Scientist: The target is bacterial small ribosomal subunit protein bS16.

Target sequence: MLVKIRLMRIGSKKNPFYRIVATDSRSPRDGKFLEILGHYDPRKKPHHVEINTDRVKDWISKGAQPTVRVGRLISELN

Starting nanobody, numbered sequentially along the chain: QVQLVETGGGLVQPGGSLRLSCAASGFTIDDYFFGWARQVPGKGLEWVSYILFKNLEIYQDSVKGRFTISRDNAKSTVYLQMNSLKPEDTAVYYCATKQEGEDDDDDKESWGQGTQVTVSS

Modelled complex:
């Protein structure tokens, strides 16, 4: 099972808010997720990012691949 | 056009070392997400290591401590230093980069053609 760490929009196009989730890479965009790893609120200034770094590291160590946007958010916390 | 060319593969004995290079052209690599993946014979593709923005290095557990990913922006080249090689490291190694698409699940991937690494006595 290939796992992706990606953003899942839970707001609207005009008012976006995101969960950071681990998902099966074969699942549809709006399909089930394996674990919620954090939140990303781009509406705030500065943007609010909350990431469970221990869980993210664990998934990545098992071969999970972050998307570019998630990778950038992860890099900002270091 | 993003182009990636891997070099540095070959035949090596167990315990040996190889350094893979991934020459990138058609873009500036300092803002890009880079990774190394490998295709083990008869098995699927697996990610080995990433170098993320700000040079954050991430490794799969099976290679941690033995492999080192690095980037030289002046040469537009990403490296994978592989030490203490084992027969199970035998694979075609691919360099890949990802660019942000319009949506988060719409990342655009560019892949090299791969370089063979064979660890055998």
């Amino acid at each position: 099972m290939l796992v992706k760490i990606r953003l899942m929009r839970i707001g609207s196009k005009k008012n976006p808010f995101y969960r950071i989730v681990a998902t099966d890479s074969r699942s549809p965009r709006d399909g089930k997720f394996l674990e919620i790893l954090g939140h990303y609120d781009p509406r705030k200034k500065p943007h609010h990012v909350e990431i469970n770094t221990d869980r993210v590291k664990d998934w990545i160590s098992k071969g999970a691949q972050p998307t570019v946007r998630v990778g950038r958010l992860i890099s900002e916390l270091n | 056009q993003v182009q990636l060319v891997e070099t540095g593969g070959g035949l090596v004995q167990p315990g040996g070392s190889l350094r893979l290079s991934c020459a990138a052209s058609g873009f500036t690599i300092d803002d890009y997400f880079f990774g190394w993946a490998r295709q083990v014979p008869g098995k699927g593709l697996e990610w080995v290591s990433y170098i993320l923005f700000k040079n954050l290095e991430i490794y799969q557990d099976s290679v941690k401590g033995r492999f080192t990913i690095s980037r030289d922006n002046a040469k537009s080249t990403v490296y994978l230093q592989m030490n203490s090689l084992k027969p199970e490291d035998t694979a075609v190694y691919y360099c890949a980069t990802k660019q942000e698409g319009e949506d988060d699940d719409d990342d655009k991937e560019s892949w090299g053609q791969g370089t063979q690494v064979t660890v055998s006595s």

Colleague: All structures and binding changes here are computed predictions, not measurements.

Scientist: The first round makes two replacements in the binder. Good or bad for binding: F53P with D104Y?

Colleague: Neither, by prediction, so the starting design stays. Binder Pro53 keeps the contacts with target Arg72 and Ser75 but gives up Val68 and Gly71. Binder Tyr104 loses the aspartate's hydrogen bonds to target Leu7 and Thr67 and reaches Tyr18. Their separate effects can't be told apart here.

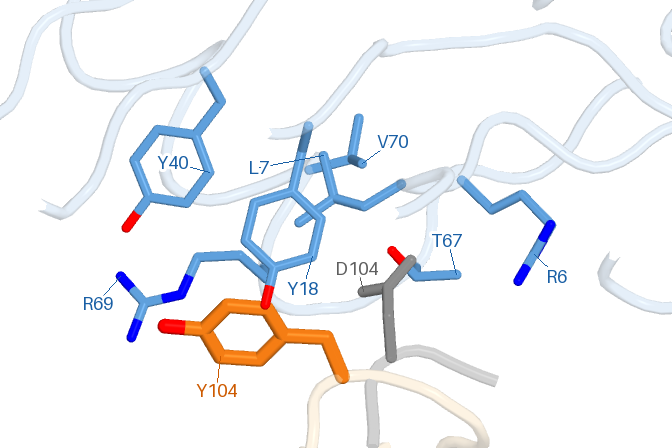
D104Y near target Leu7, Tyr18, Thr67 and Arg69, with the old side chain gray, the new one orange and target residues blue. Throughout, dashed lines are the polar contacts of just the one model drawn; some don't hold up in repeat predictions, and the text doesn't count them.

Scientist: What's the verdict on D105E?

Colleague: Neutral. Predicted binding is unchanged, and Asp105 stays. That binder aspartate forms a salt bridge with target Arg29, whereas the longer glutamate only grazes it, suggesting the bridge contributes little.

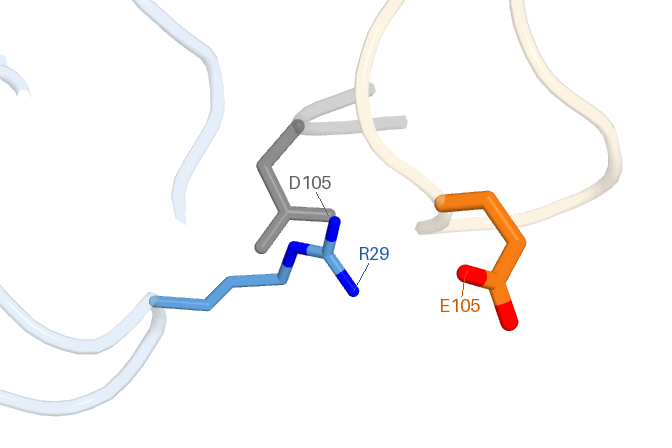
D105E beside target Arg29, with the old binder laid onto the new pose.

Scientist: Are L52F and E109I together likely to make the binder stickier?

Colleague: Yes, it's predicted to be stickier, and both are carried forward. In the binder's CDR2 loop, Leu52 hardly reaches the target, while Phe52 rests against target Pro66, Gly71 and Ile74. Binder position 109 goes from brushing target Gln65 to having no lasting contact. A larger ring covering a nonpolar patch is a plausible explanation, though neither replacement is tested alone.

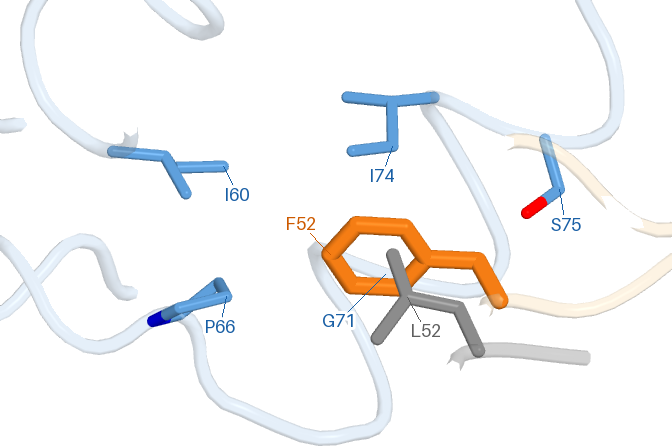
L52F with target Ile60, Pro66, Gly71, Ile74 and Ser75.

Scientist: True or false: relative to the best design so far, D104Y alone would favor binding.

Colleague: True in the model, so it's kept. In the binder's CDR3 loop, Asp104 hydrogen-bonds to target Thr67 and the Leu7 backbone. Tyrosine gives up those bonds but still lies against Leu7 and Arg69, and adds target Tyr18 and Tyr40. This aromatic neighborhood seems to suit a ring better than a small charged group. The first round's neutral result may reflect the accompanying proline or the different background.

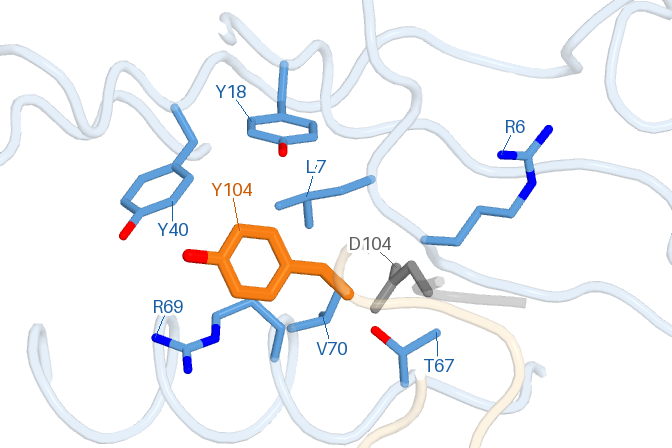
D104Y among target Leu7, Tyr18, Tyr40, Thr67 and Arg69.

Scientist: Would F33I hurt the binder's grip?

Colleague: No, it's predicted to improve it, and Ile33 is adopted. This CDR1 position sits against target Val68 with either side chain, and binder Asp103 loses some packing against target Arg9. The contacts don't explain the gain.

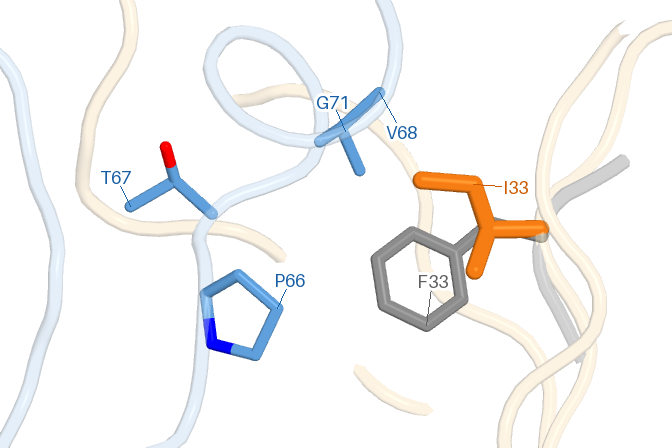
F33I near target Pro66, Thr67, Val68 and Gly71.

Scientist: True or false: F53P with D105G makes this a weaker binder.

Colleague: True, it's predicted to be far weaker, and the pair is dropped. Binder Phe53 spans target Val68, Gly71, Arg72 and Ser75, of which proline retains only Ser75. Binder Gly105 forfeits the aspartate's salt bridges to target Lys4, Arg6 and Arg29, and binder Asp103 loses its bridge to target Arg9. Either replacement, or their combination, could be responsible.

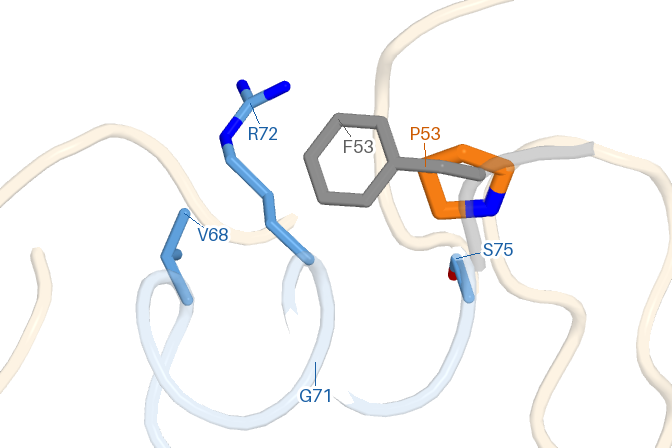
F53P with target Val68, Gly71, Arg72 and Ser75.

Scientist: Good or bad for binding: F53P by itself?

Colleague: Neither good nor bad in the predictions, so Phe53 remains. Proline again rests only on target Ser75, but binder Asp31 gains a backbone hydrogen bond to target Arg72, and binder Ile33 meets target Gly71, which may compensate. The previous round's large loss therefore isn't due to proline alone.

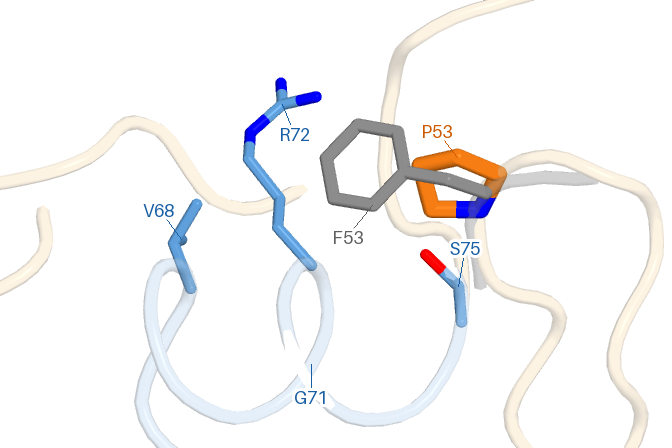
F53P beside target Val68, Gly71, Arg72 and Ser75.

Scientist: What's the verdict on Y50W?

Colleague: Favorable: predicted binding improves, and this becomes the best design so far. Binder Tyr50 lies against target Ile60 and Pro66, while tryptophan covers Gln65 and Pro66. Binder Lys98 also gains a hydrogen bond to that glutamine. The broader ring may fit this target loop better.

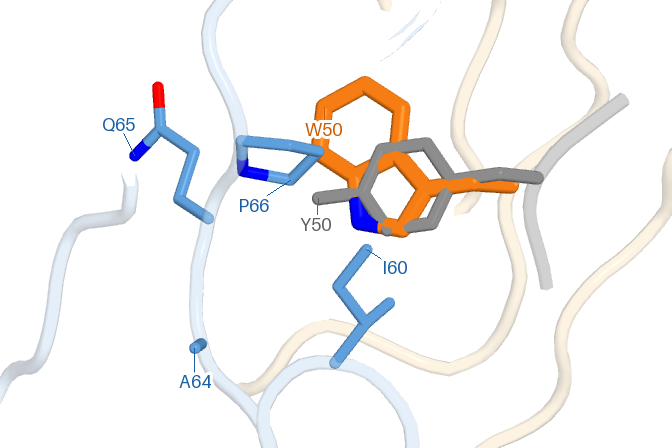
Y50W with target Ile60, Ala64, Gln65 and Pro66.

Scientist: Is K98L likely to make the binder stickier?

Colleague: No, binding is expected to be unchanged, and Lys98 stays. The binder's lysine hydrogen-bonds to target Gln65 and the Pro66 backbone. Leucine's side chain can't do that and leans on target Val68 instead, in what looks like a roughly even exchange of polar for nonpolar contact.

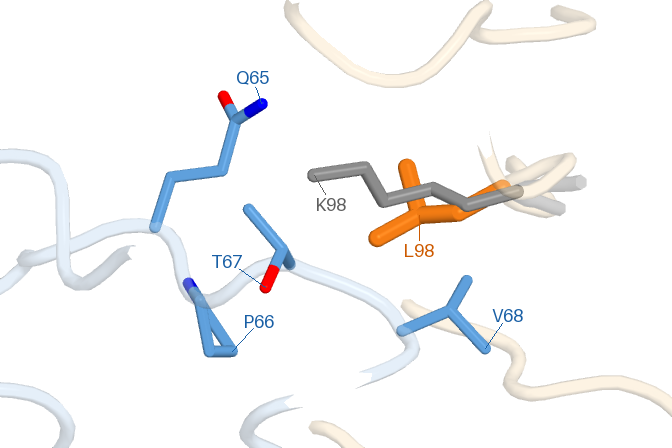
K98L near target Gln65, Pro66, Thr67 and Val68.

Scientist: True or false: E57Q would favor binding over the best design so far.

Colleague: False; modelled binding is unaffected, so it isn't kept. Neither side chain at binder position 57 makes lasting contact with the target, which is probably why removing the charge matters so little.

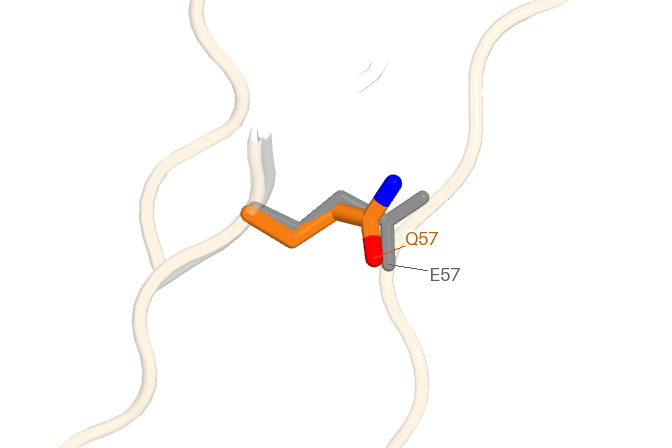
E57Q, with no target residue close enough to be drawn.

Scientist: Would W50Q with F53Q hurt the binder's grip?

Colleague: Yes, predicted binding weakens greatly, and both rings stay. Binder Gln50 hydrogen-bonds to target Gln65 but no longer covers Pro66. Binder Gln53 merely skims target Arg72, where phenylalanine lies along the helix. Other contacts go too, including binder Phe52 against target Ile74. Flexible polar side chains seem poor substitutes for these rings, though this round can't divide the blame.

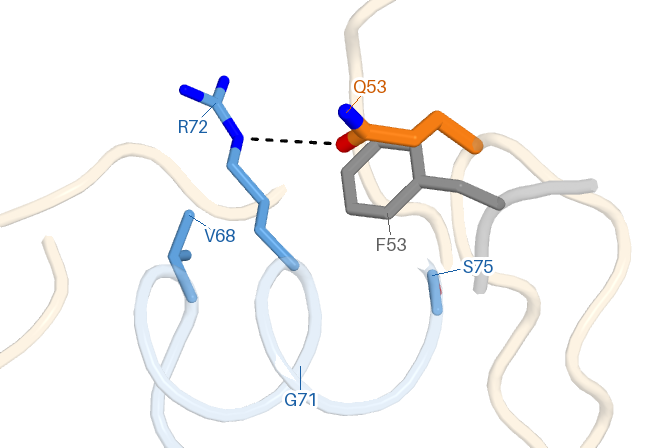
F53Q with target Val68, Gly71, Arg72 and Ser75.

Scientist: True or false: F52Y makes it a weaker binder.

Colleague: True, it becomes weaker in the model, so Phe52 is retained. Tyrosine gains a hydrogen bond to the backbone of target Pro66 but loses the phenylalanine's contacts with target Ile60 and Ile74. Binder Trp50 also comes off Pro66, and binder Leu56 off Ile74. Accommodating the hydroxyl apparently costs more nonpolar packing than the new bond repays.

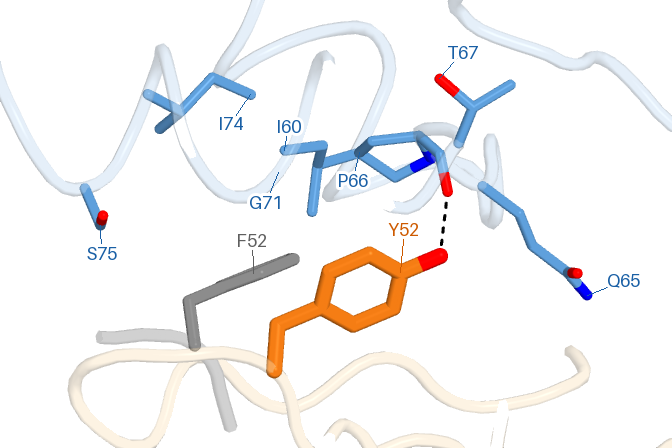
F52Y among target Ile60, Pro66, Gly71 and Ile74.

Scientist: Good or bad for binding: K98S with Y104K?

Colleague: Bad, by prediction, and neither is kept. Binder Ser98 lacks the lysine's hydrogen bonds to target Gln65 and Pro66. Binder Lys104 leaves target Leu7, Tyr18 and Tyr40 and scarcely meets Arg69. Losing the ring and putting a positive charge near that arginine could both hurt, but the serine may contribute too.

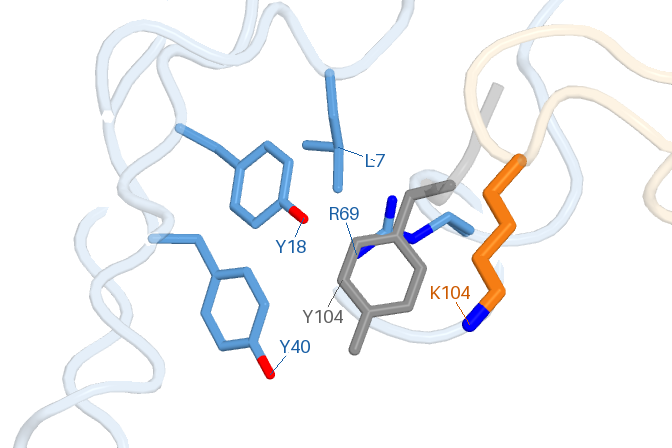
Y104K with target Leu7, Tyr18, Tyr40 and Arg69.

Scientist: What's the verdict on I58L?

Colleague: Unfavorable, with weaker predicted binding, so the binder keeps Ile58. Both isomers touch target Lys57 and Ile60, while binder Asp103 loses its packing against target Tyr18. Isoleucine's branching may fit better, but the contacts offer no clear reason.

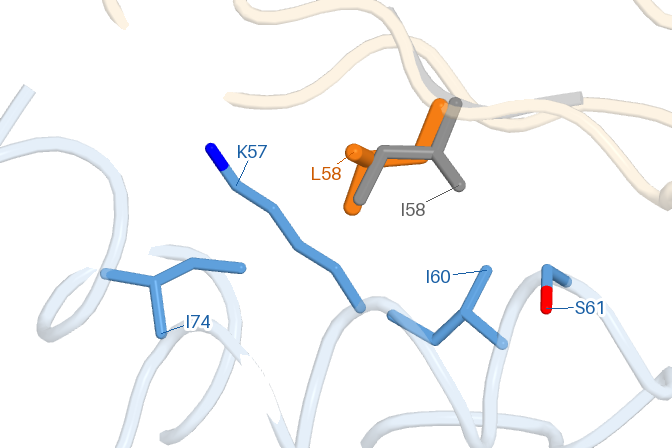
I58L near target Lys57, Ile60, Ser61 and Ile74.

Scientist: Is Q99E likely to make the binder stickier?

Colleague: No, the prediction is about the same, and Gln99 stays. Either binder side chain only brushes target Val68, and the added charge finds no partner on the target.

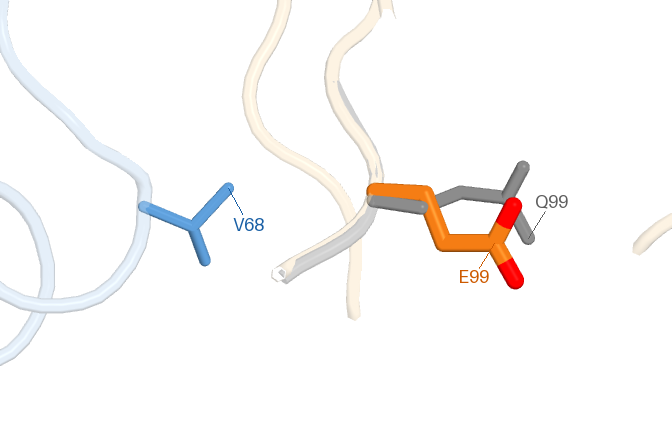
Q99E beside target Val68.

Scientist: True or false: relative to the best design so far, D103N would favor binding.

Colleague: False; computed binding is essentially unaffected, and Asp103 remains. The binder's aspartate forms a salt bridge with target Arg9 and a hydrogen bond with target Tyr18, and asparagine loses both. Such polar pairs may bring little net benefit because water competes for them.

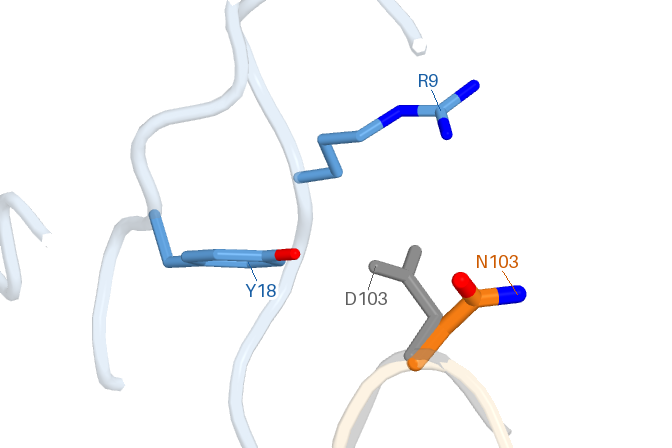
D103N with target Arg9 and Tyr18.

Scientist: Would Y104F hurt the binder's grip?

Colleague: No, binding is predicted to hold steady, and the binder keeps Tyr104. Phenylalanine meets the same target residues, Leu7, Tyr18, Tyr40 and Arg69. That suggests the ring does the work and the hydroxyl is dispensable.

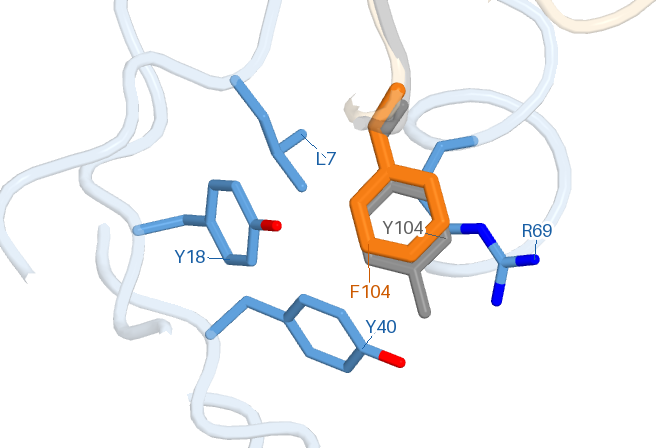
Y104F among target Leu7, Tyr18, Tyr40 and Arg69.

Scientist: True or false: F53N makes it a weaker binder.

Colleague: True, far weaker by prediction, so it's discarded. Binder Asn53 abandons target Val68, Gly71 and Arg72 and hardly reaches Ser75. Farther off, binder Ile58 loses target Lys57, and binder Asp61 loses its salt bridge to target Lys62. Since proline alone is tolerated, an aromatic ring doesn't seem essential. What may matter is a nonpolar residue that preserves the packing and backbone hydrogen bond at target Ser75.

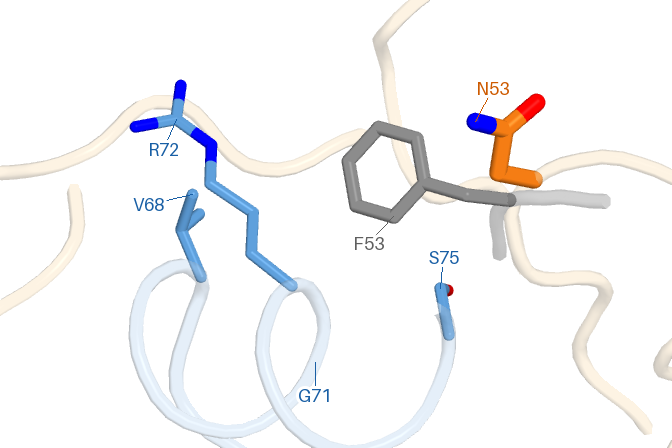
F53N with target Val68, Gly71, Arg72 and Ser75.

Scientist: Good or bad for binding: D105G by itself?

Colleague: Neither, in the model, so Asp105 stays. Glycine removes the binder's salt bridge to target Arg6 and makes no lasting contact of its own. F53P and D105G are thus each tolerated alone yet very costly together. Perhaps the interface can absorb one loss but not both, although this round's background also differs by having Trp50.

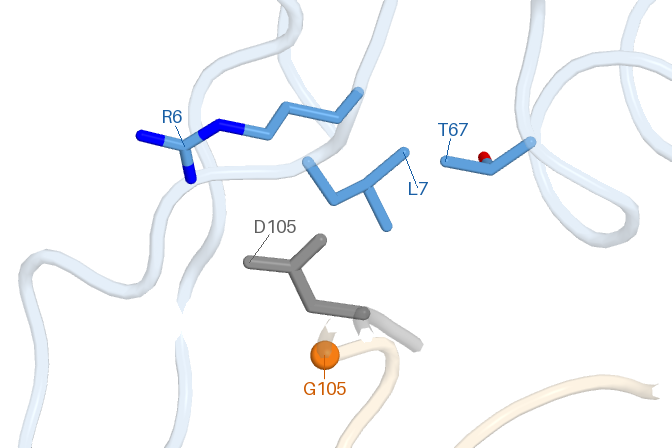
D105G near target Arg6, Leu7 and Thr67.

Scientist: Which design comes out best overall?

Colleague: The one carrying F33I, Y50W, L52F, D104Y and E109I. It's predicted to bind far better than the start, and its interface is modelled with confidence.

Its sequence: QVQLVETGGGLVQPGGSLRLSCAASGFTIDDYIFGWARQVPGKGLEWVSWIFFKNLEIYQDSVKGRFTISRDNAKSTVYLQMNSLKPEDTAVYYCATKQEGEDYDDDKISWGQGTQVTVSS

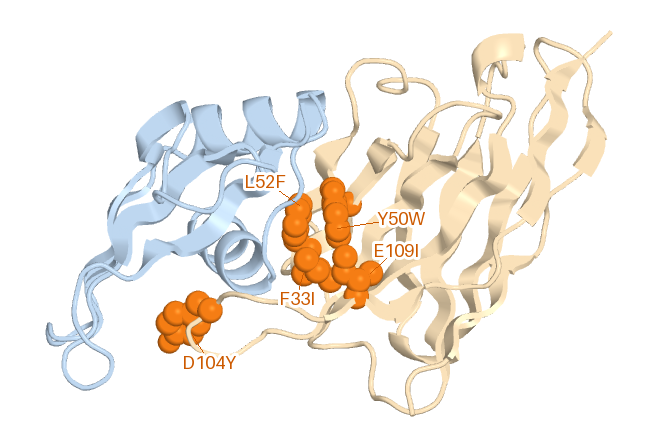
The whole final complex, with the target pale blue, the binder pale orange and the side chains that differ from the start as orange spheres.

Scientist: So what does this target want from a binder?

Colleague: The predictions favor nonpolar coverage of target Ile60, Pro66 and the helix from Val68 to Ser75. On the binder, that means tryptophan at 50, phenylalanine at 52 and 53, and isoleucine at 33 and 58. They also favor an aromatic ring at binder position 104, either tyrosine or phenylalanine, against target Leu7, Tyr18, Tyr40 and Arg69.

Charges at binder positions 57, 98, 99, 103 and 105 appear to matter little when changed singly. For predicted binding, the things to avoid in the binder are a polar amide at 53, a hydroxyl on the ring at 52, leucine at 58, and the pairings of K98S with Y104K and F53P with D105G.